A tyrosine on a loop near the C-terminus of NudJ, a phosphatase from Pseudomonadota, is the landmark of this site: a leucine, a tyrosine and a tryptophan of the starting binder all gather around it. The target also offers a strand available for backbone pairing and a cluster of acidic side chains. The binder is a 63-residue minibinder. Every structure and effect described here is a computed prediction, and none has been confirmed by experiment.

Target sequence: MSVSENGALKRPALAALAVTVHDGQVLLVRRRNDPDRGIWGYPGGHVEGGETVAAAAVRELHEETGVSAEAVGTLGGLDLIGDHADGSVKHHYYLVAVECRYRAGTPIADDDADQAAWVPVADVLDQKIALSDYVDDLLRQVIER

Starting binder: MRRRRRRLSYASRREARSLAPLLSPFARRFARDEEGREDFAELLDALRQGKGVRVRYAWVVYQ

Predicted structure:
């Protein structure tokens, strides 16, 4: 039995997301495909073997948006666990929110999204965009420093 | 710096659907292989529908 296989031993899969606030705007991507077409979210993805969480956040940000940034800290994390009907673990994910500082580039969406853009922080906080409460909480942590 | 903690509980239908926008950017990027992508897609679909969802979550925000 391989201990590296996701799901076989219920080891968490690790991902990172990037929260980048610059000039009163936050860098988000909008999904291209159903069922989430038109939904904005933070860039992010899988932490690869041998890669730090900070490096993963920066790499995913660049891959999805073309923007270069540097990681400056960890904002928090999310445990996400899905169970089978019998109570055993089926899915197990841990997602780390990384604060990033903008360095260069103009957002251009990759093939997963139809937009990558600087979105005014006020629009996110006023819920003018379909986002979860967790997006707001992370954003407030950055801007209220 | 004090960590804010929340105890794990099964998400309500509303909570499950509210998690989907946070996670949808990761649909193709969260897992490193096809088995993992299928697992994540199934989880994401369950969250979106809110039906029959047995998902627990907790998040910690550092200050």
């Amino acid at each position: 039995m391989s201990v590296s296989e996701n799901g076989a031993l219920k080891r968490p899969a690790l991902a990172a997301l990037a929260v980048t606030v610059h000039d009163g705007q936050v860098l988000l991507v909008r999904r291209r495909n159903d069922p989430d077409r038109g939904i904005w979210g933070y860039p992010g993805g899988h932490v690869e073997g041998g890669e730090t969480v900070a490096a993963a956040a920066v790499r995913e940000l660049h891959e999805e948006t073309g923007v270069s940034a540097e990681a400056v800290g960890t904002l928090g994390g999310l445990d996400l666990i899905g169970d089978h009907a019998d109570g055993s673990v089926k899915h197990h994910y841990y997602l780390v929110a990384v604060e990033c500082r903008y360095r260069a580039g103009t957002p251009i969406a990759d093939d997963d999204a139809d937009q990558a853009a600087w979105v005014p922080v006020a629009d996110v906080l006023d819920q003018k965009i379909a986002l979860s409460d967790y997006v707001d909480d992370l954003l407030r942590q950055v801007i209220e420093r | 710096m004090r960590r804010r903690r929340r105890r794990l509980s099964y998400a309500s239908r509303r909570e499950a659907r509210s998690l989907a926008p946070l996670l949808s950017p990761f649909a193709r990027r969260f897992a490193r292989d096809e088995e993992g992508r299928e697992d994540f897609a199934e989880l994401l679909d369950a969250l979106r529908q809110g039906k029959g969802v047995r998902v627990r979550y907790a998040w910690v925000v550092y200050q």

Each trial makes one or more substitutions in the reference, the best binder so far, and is judged against it.

Trial 1, R to L at position 56, is predicted to destabilize the complex greatly. The arginine pairs its backbone with target I81 and forms a salt bridge with target D83. Leucine cannot supply that charge, which may matter, but the variant has no reliable pose to confirm it. The substitution is dropped.

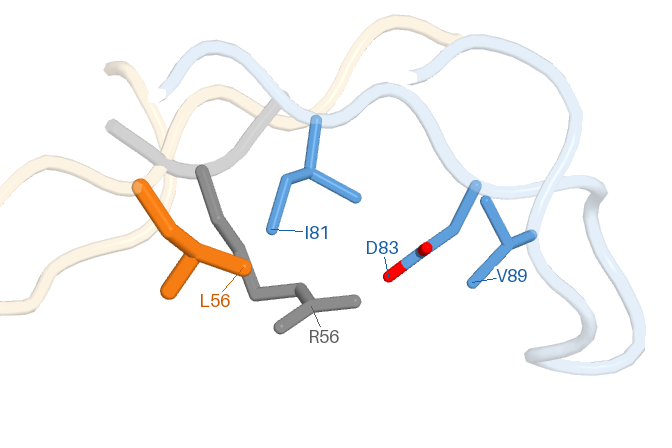
R to L at position 56, overlaid on the earlier pose, with the old side chain gray, the new one orange and target I81, D83 and V89 blue. Here and below, any dashes link polar atoms that lie close in one sampled model; a bond that most other predictions lack is treated as absent in the text.

Trial 2, Y to S at position 62, leaves predicted stability about the same. The tyrosine lies along target T74, L75 and G76, while serine holds no lasting contact. Binder V60 takes over the backbone hydrogen bond to target L75, which may offset the loss. The reference stands.

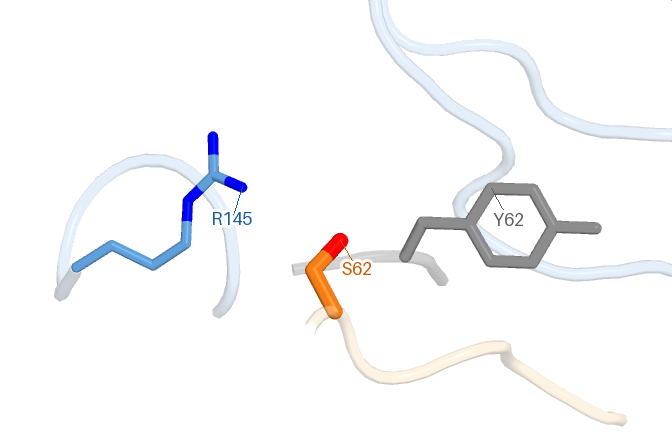
Y to S at position 62 near target R145, with the old binder overlaid on the new pose.

In trial 3, E to Q at position 42 makes little predicted difference. Removing the charge costs a salt bridge with target K90, but binder L22 and W59 gain packing elsewhere, perhaps in compensation. The glutamate stays.

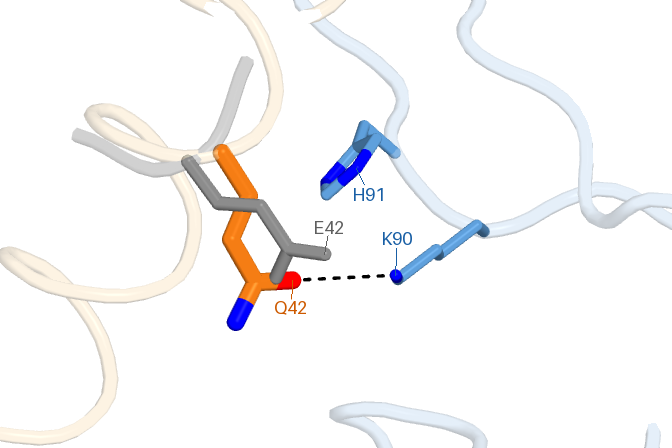
E to Q at position 42, beside target K90 and H91.

Trial 4 combines L to R at position 43, Y to W at position 57 and W to Y at position 59, and is predicted to destabilize the complex severely. The leucine rests on target H91 and Y93, and both aromatics on target L78 and Y134, the landmark tyrosine. A charge in a packed position could be costly, but the rejected variant's placement is uncertain and no single cause can be assigned.

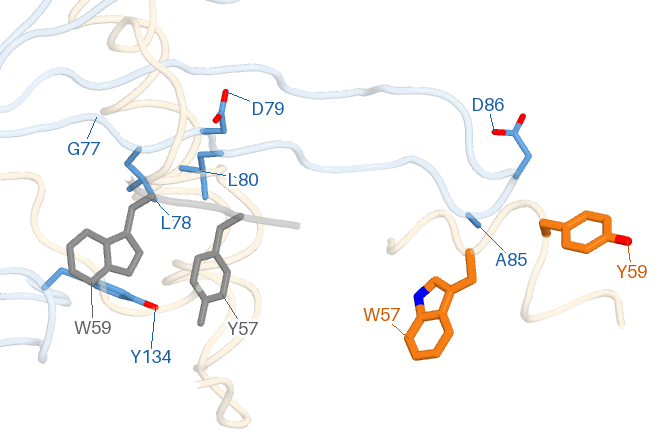
Y to W at position 57 and W to Y at position 59, overlaid on the earlier pose near target L78 and Y134.

Trial 5 brings L to M at position 23, R to E at position 48 and Y to L at position 57, which together are predicted to destabilize the complex. The original residues meet target L80, D36 and Y134, respectively. Reversing the charge that pairs with D36 could be unfavorable, as could losing an aromatic ring, though the new contacts are unknown. None is kept.

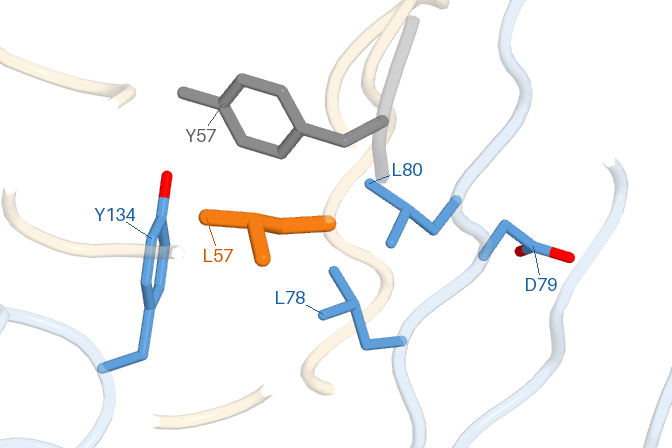
Y to L at position 57, overlaid on the earlier pose near target L78, L80 and Y134.

With Y to K at position 10, E to K at position 35 and R to A at position 54, trial 6 is predicted to destabilize the complex sharply. Binder Y10 and the backbone of binder R54 both hydrogen-bond to target D83, while binder E35 has no regular partner. Without a dependable new pose, the loss cannot be apportioned, and the set is discarded.

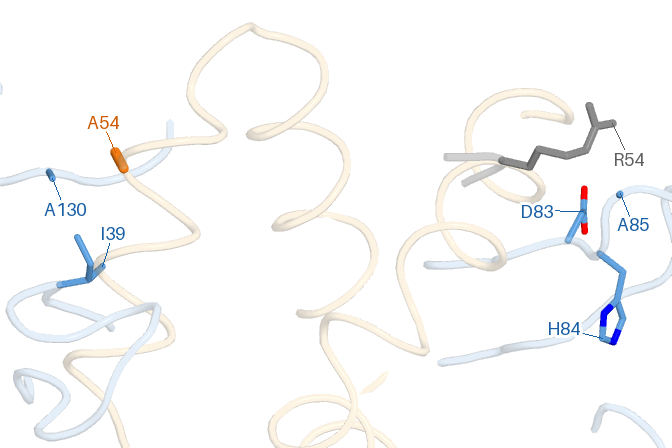
R to A at position 54, overlaid on the earlier pose near target D83, H84 and A85.

Trial 7, L to Q at position 23, is predicted to destabilize the complex greatly. The leucine sits against target L80, and a polar amide probably suits that hydrophobic neighbor poorly. The variant cannot be placed with confidence, and leucine stays.

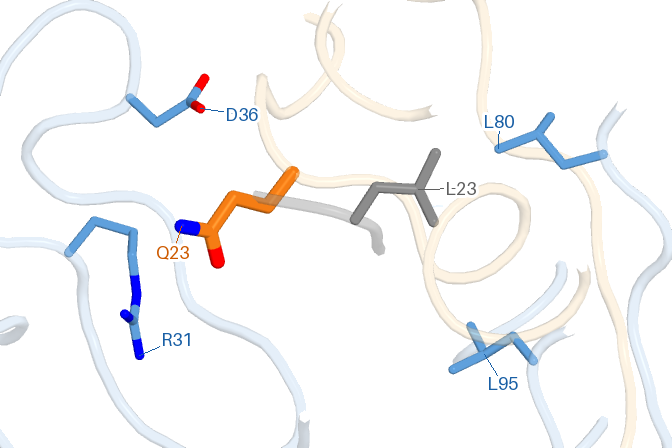
L to Q at position 23, overlaid on the earlier pose near target L80 and L95.

Trial 8 pairs Y to W at position 10 with R to K at position 28 and is predicted to destabilize the complex. Tryptophan lacks the hydroxyl that tyrosine can offer target D83, and lysine has less reach than the arginine that bridges to target D112. Either could matter, but the new pose is doubtful. Neither is retained.

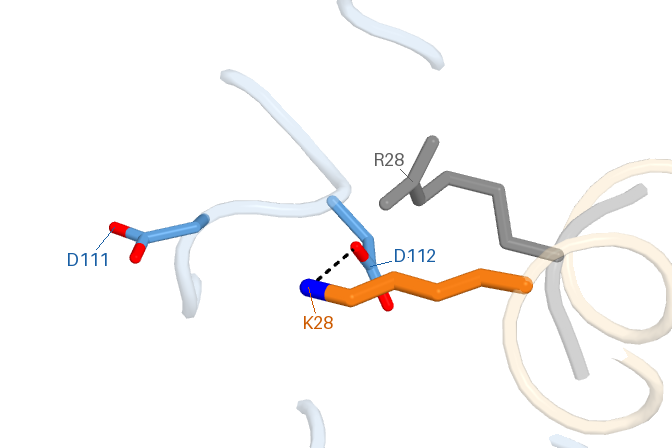
R to K at position 28, with target D111 and D112.

In trial 9, L to R at position 8 and L to V at position 43 are predicted to destabilize the complex. Binder L8 only grazes target I81, whereas binder L43 nestles against target H91 and Y93. Valine may fill that space less well, although the variant's geometry is unresolved. The reference is unchanged.

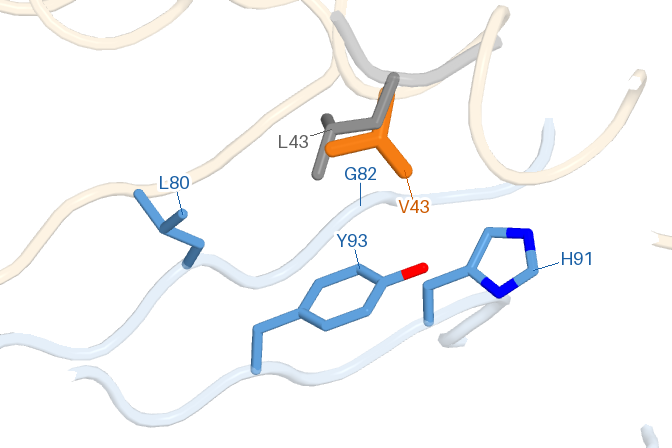
L to V at position 43, with target L80, H91 and Y93.

Trial 10, R to F at position 56, is predicted to destabilize the complex heavily and is dropped. No trustworthy pose emerges. Like leucine, phenylalanine cannot form the salt bridge to target D83, suggesting that hydrophobic bulk is no replacement for arginine here.

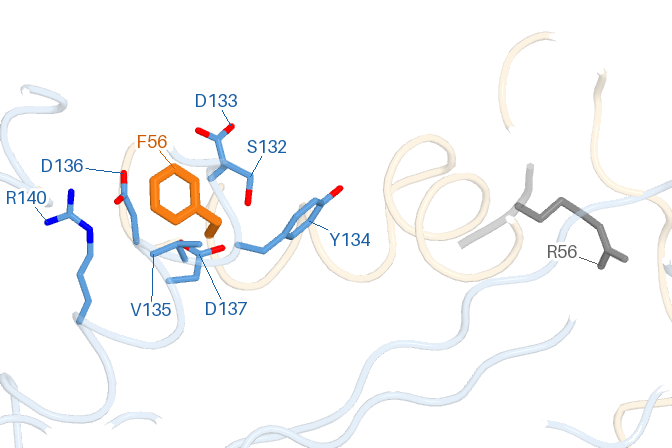
R to F at position 56, overlaid on the earlier pose, with target D133, Y134 and D137.

Trial 11, R to E at position 32 with Q to F at position 63, is predicted to destabilize the complex. The arginine leans on target H46, and the glutamine only brushes target Q141. These contacts do not explain the result, and the new ones are uncertain. Both substitutions are set aside.

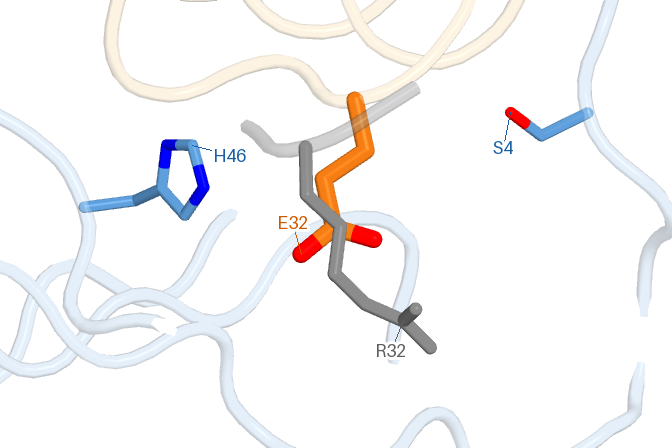
R to E at position 32, with target S4 and H46.

Trial 12 makes P to R at position 21 and A to L at position 58, and is predicted to stabilize the complex greatly. The proline touched target I39, whereas arginine reaches target S132 and hydrogen-bonds to the backbone of target L131. Leucine adds packing against target G77 and Y94.

The strand pairing also slides by two residues: binder position 58 moves from target D79 to G77, and binder R56 from target I81 to D79. The new side-chain contacts and the shifted register may all contribute, so neither substitution earns sole credit. Both enter the reference.

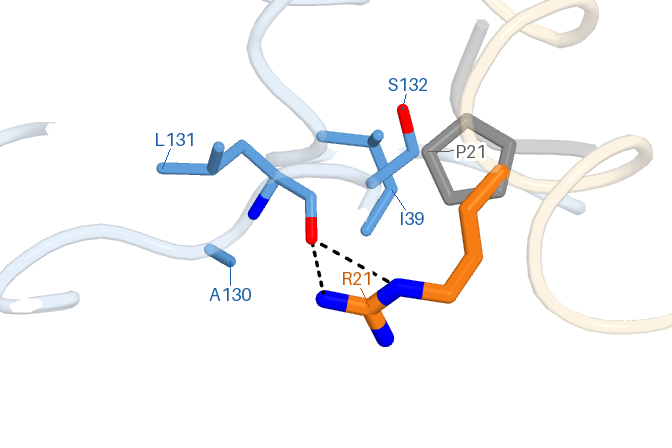
P to R at position 21, with target I39, L131 and S132.

In trial 13, L to V at position 43 and R to D at position 56 are predicted to destabilize the complex severely. Valine still meets target H91 and Y93. Aspartate preserves the backbone pairing with target D79 but replaces a salt bridge with two neighboring negative charges. Repulsion is a plausible cause, though valine also featured in an earlier loss. Neither is kept.

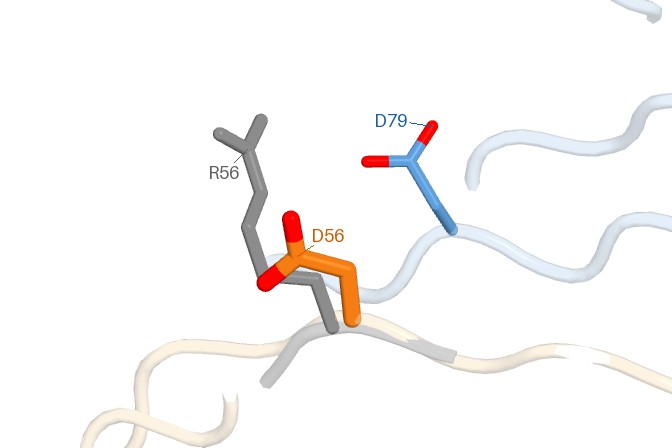
R to D at position 56, beside target D79.

Trial 14, E to V at position 35 with L to F at position 43, is predicted to destabilize the complex strongly. In the current reference the glutamate hydrogen-bonds to target S4, which valine's side chain cannot do, and phenylalanine may crowd target H91 and Y93. The pose is too uncertain to test either idea, and the reference stands.

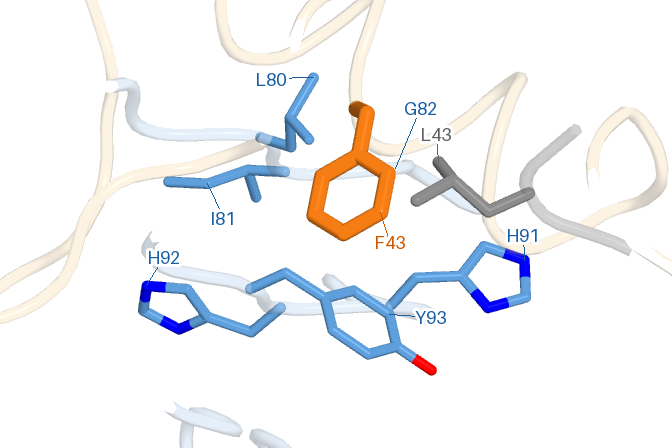
L to F at position 43, overlaid on the earlier pose near target L80, H91 and Y93.

Trial 15, S to R at position 18, is predicted to stabilize the complex. Both side chains lie against target D133 and Y134, but arginine turns a hydrogen bond with D133 into a salt bridge. Binder R21 now bridges to the same aspartate, so better charge pairing probably explains the gain. This substitution is carried forward.

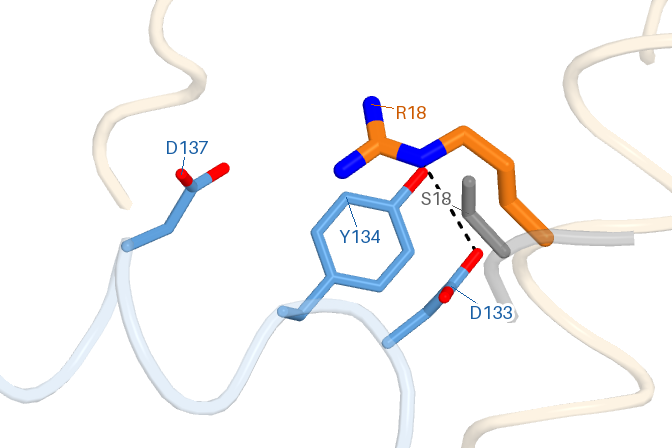
S to R at position 18, with target D133, Y134 and D137.

Trial 16 joins L to F at position 22, Y to W at position 57 and Y to S at position 62, and the set is predicted to stabilize the complex. Where leucine met only target Y134, phenylalanine also reaches target L17, L95 and D133. Tryptophan keeps the packing on target L78 and Y134 but loses a hydrogen bond to the latter, and serine gives up contacts with target D137 and R140. Fuller hydrophobic packing at position 22 may drive the gain, though no variant isolates it. All three join the reference.

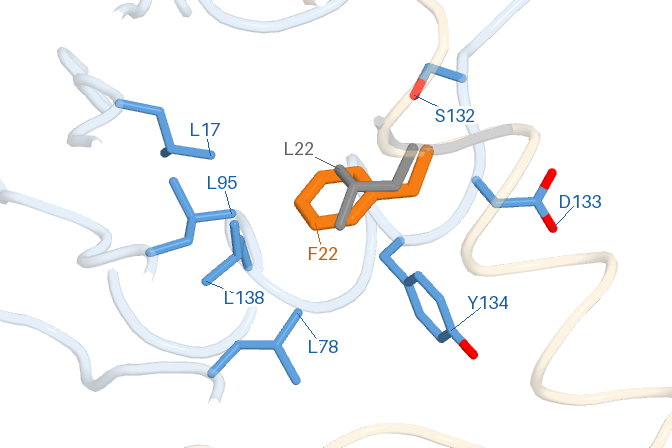
L to F at position 22, with target L17, L95, D133 and Y134.

In trial 17, R to T at position 56 and V to L at position 60 are predicted to destabilize the complex. Threonine retains the backbone pairing and packing with target D79, and position 60 still only skims target Q141. Binder W59 loses its packing on Q141, but the substituted residues' own contacts offer no explanation. The pair is dropped.

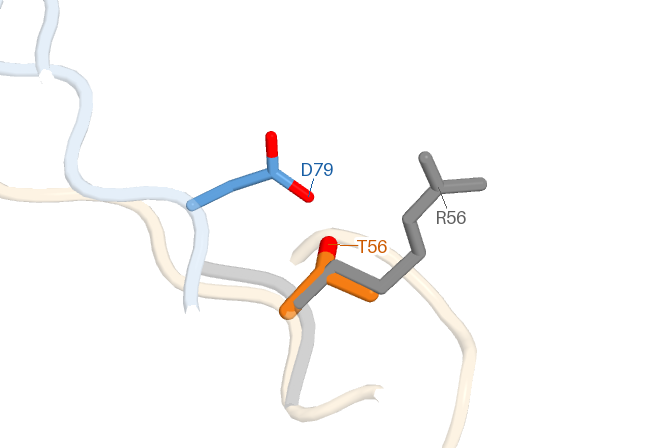
R to T at position 56, beside target D79.

Trial 18, with F to Y at position 26, R to A at position 32 and E to D at position 42, leaves predicted stability essentially level. Tyrosine stays on target L17 and G44 and adds a hydrogen bond to the backbone of target Y42. Alanine still touches target H46, while the shorter aspartate loses the salt bridge to target K90. Gains and losses may cancel, and the reference is retained.

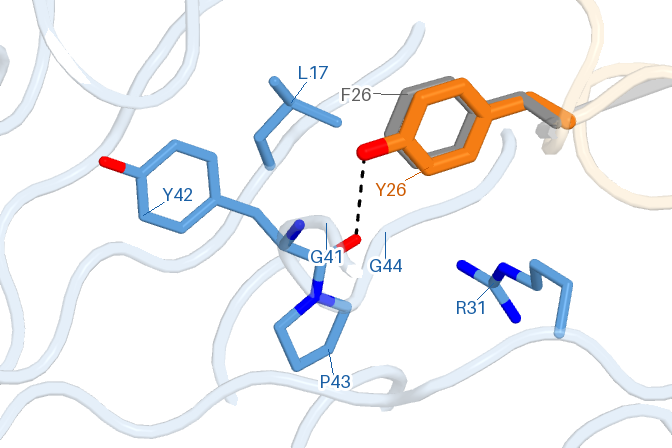
F to Y at position 26, with target L17, Y42 and G44.

The best design overall comes from trial 16 and is predicted to form a far more stable complex than the start. Its new residues are R18, R21, F22, W57, L58 and S62.

Final binder: MRRRRRRLSYASRREARRLARFLSPFARRFARDEEGREDFAELLDALRQGKGVRVRWLWVVSQ

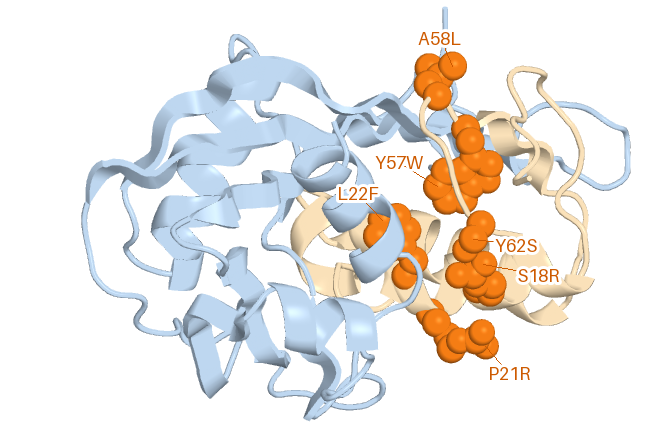
The whole final complex, with the target pale blue, the binder pale orange and side chains that differ from the start as orange spheres.

Against this target, the predictions favor arginines at binder positions 18 and 21 beside target D133, and aromatics at positions 22 and 57 around target Y134. They favor a binder strand paired along target G77 to D83, with arginine at position 56 and leucine at position 58. Leucines at positions 23 and 43 cover target L80, and aromatics at positions 26, 30 and 40 extend the packing. Binder R29 engages the target's acidic cluster of E60, E63, E64, D110 and D112, although no trial tests it.

Binder positions 42 and 62 appear tolerant. The predictions argue against a polar residue at position 23 or a hydrophobic one at position 56. Less certainly, because other substitutions came along, they also disfavor an acid facing target D79 and changes of size or charge at position 43.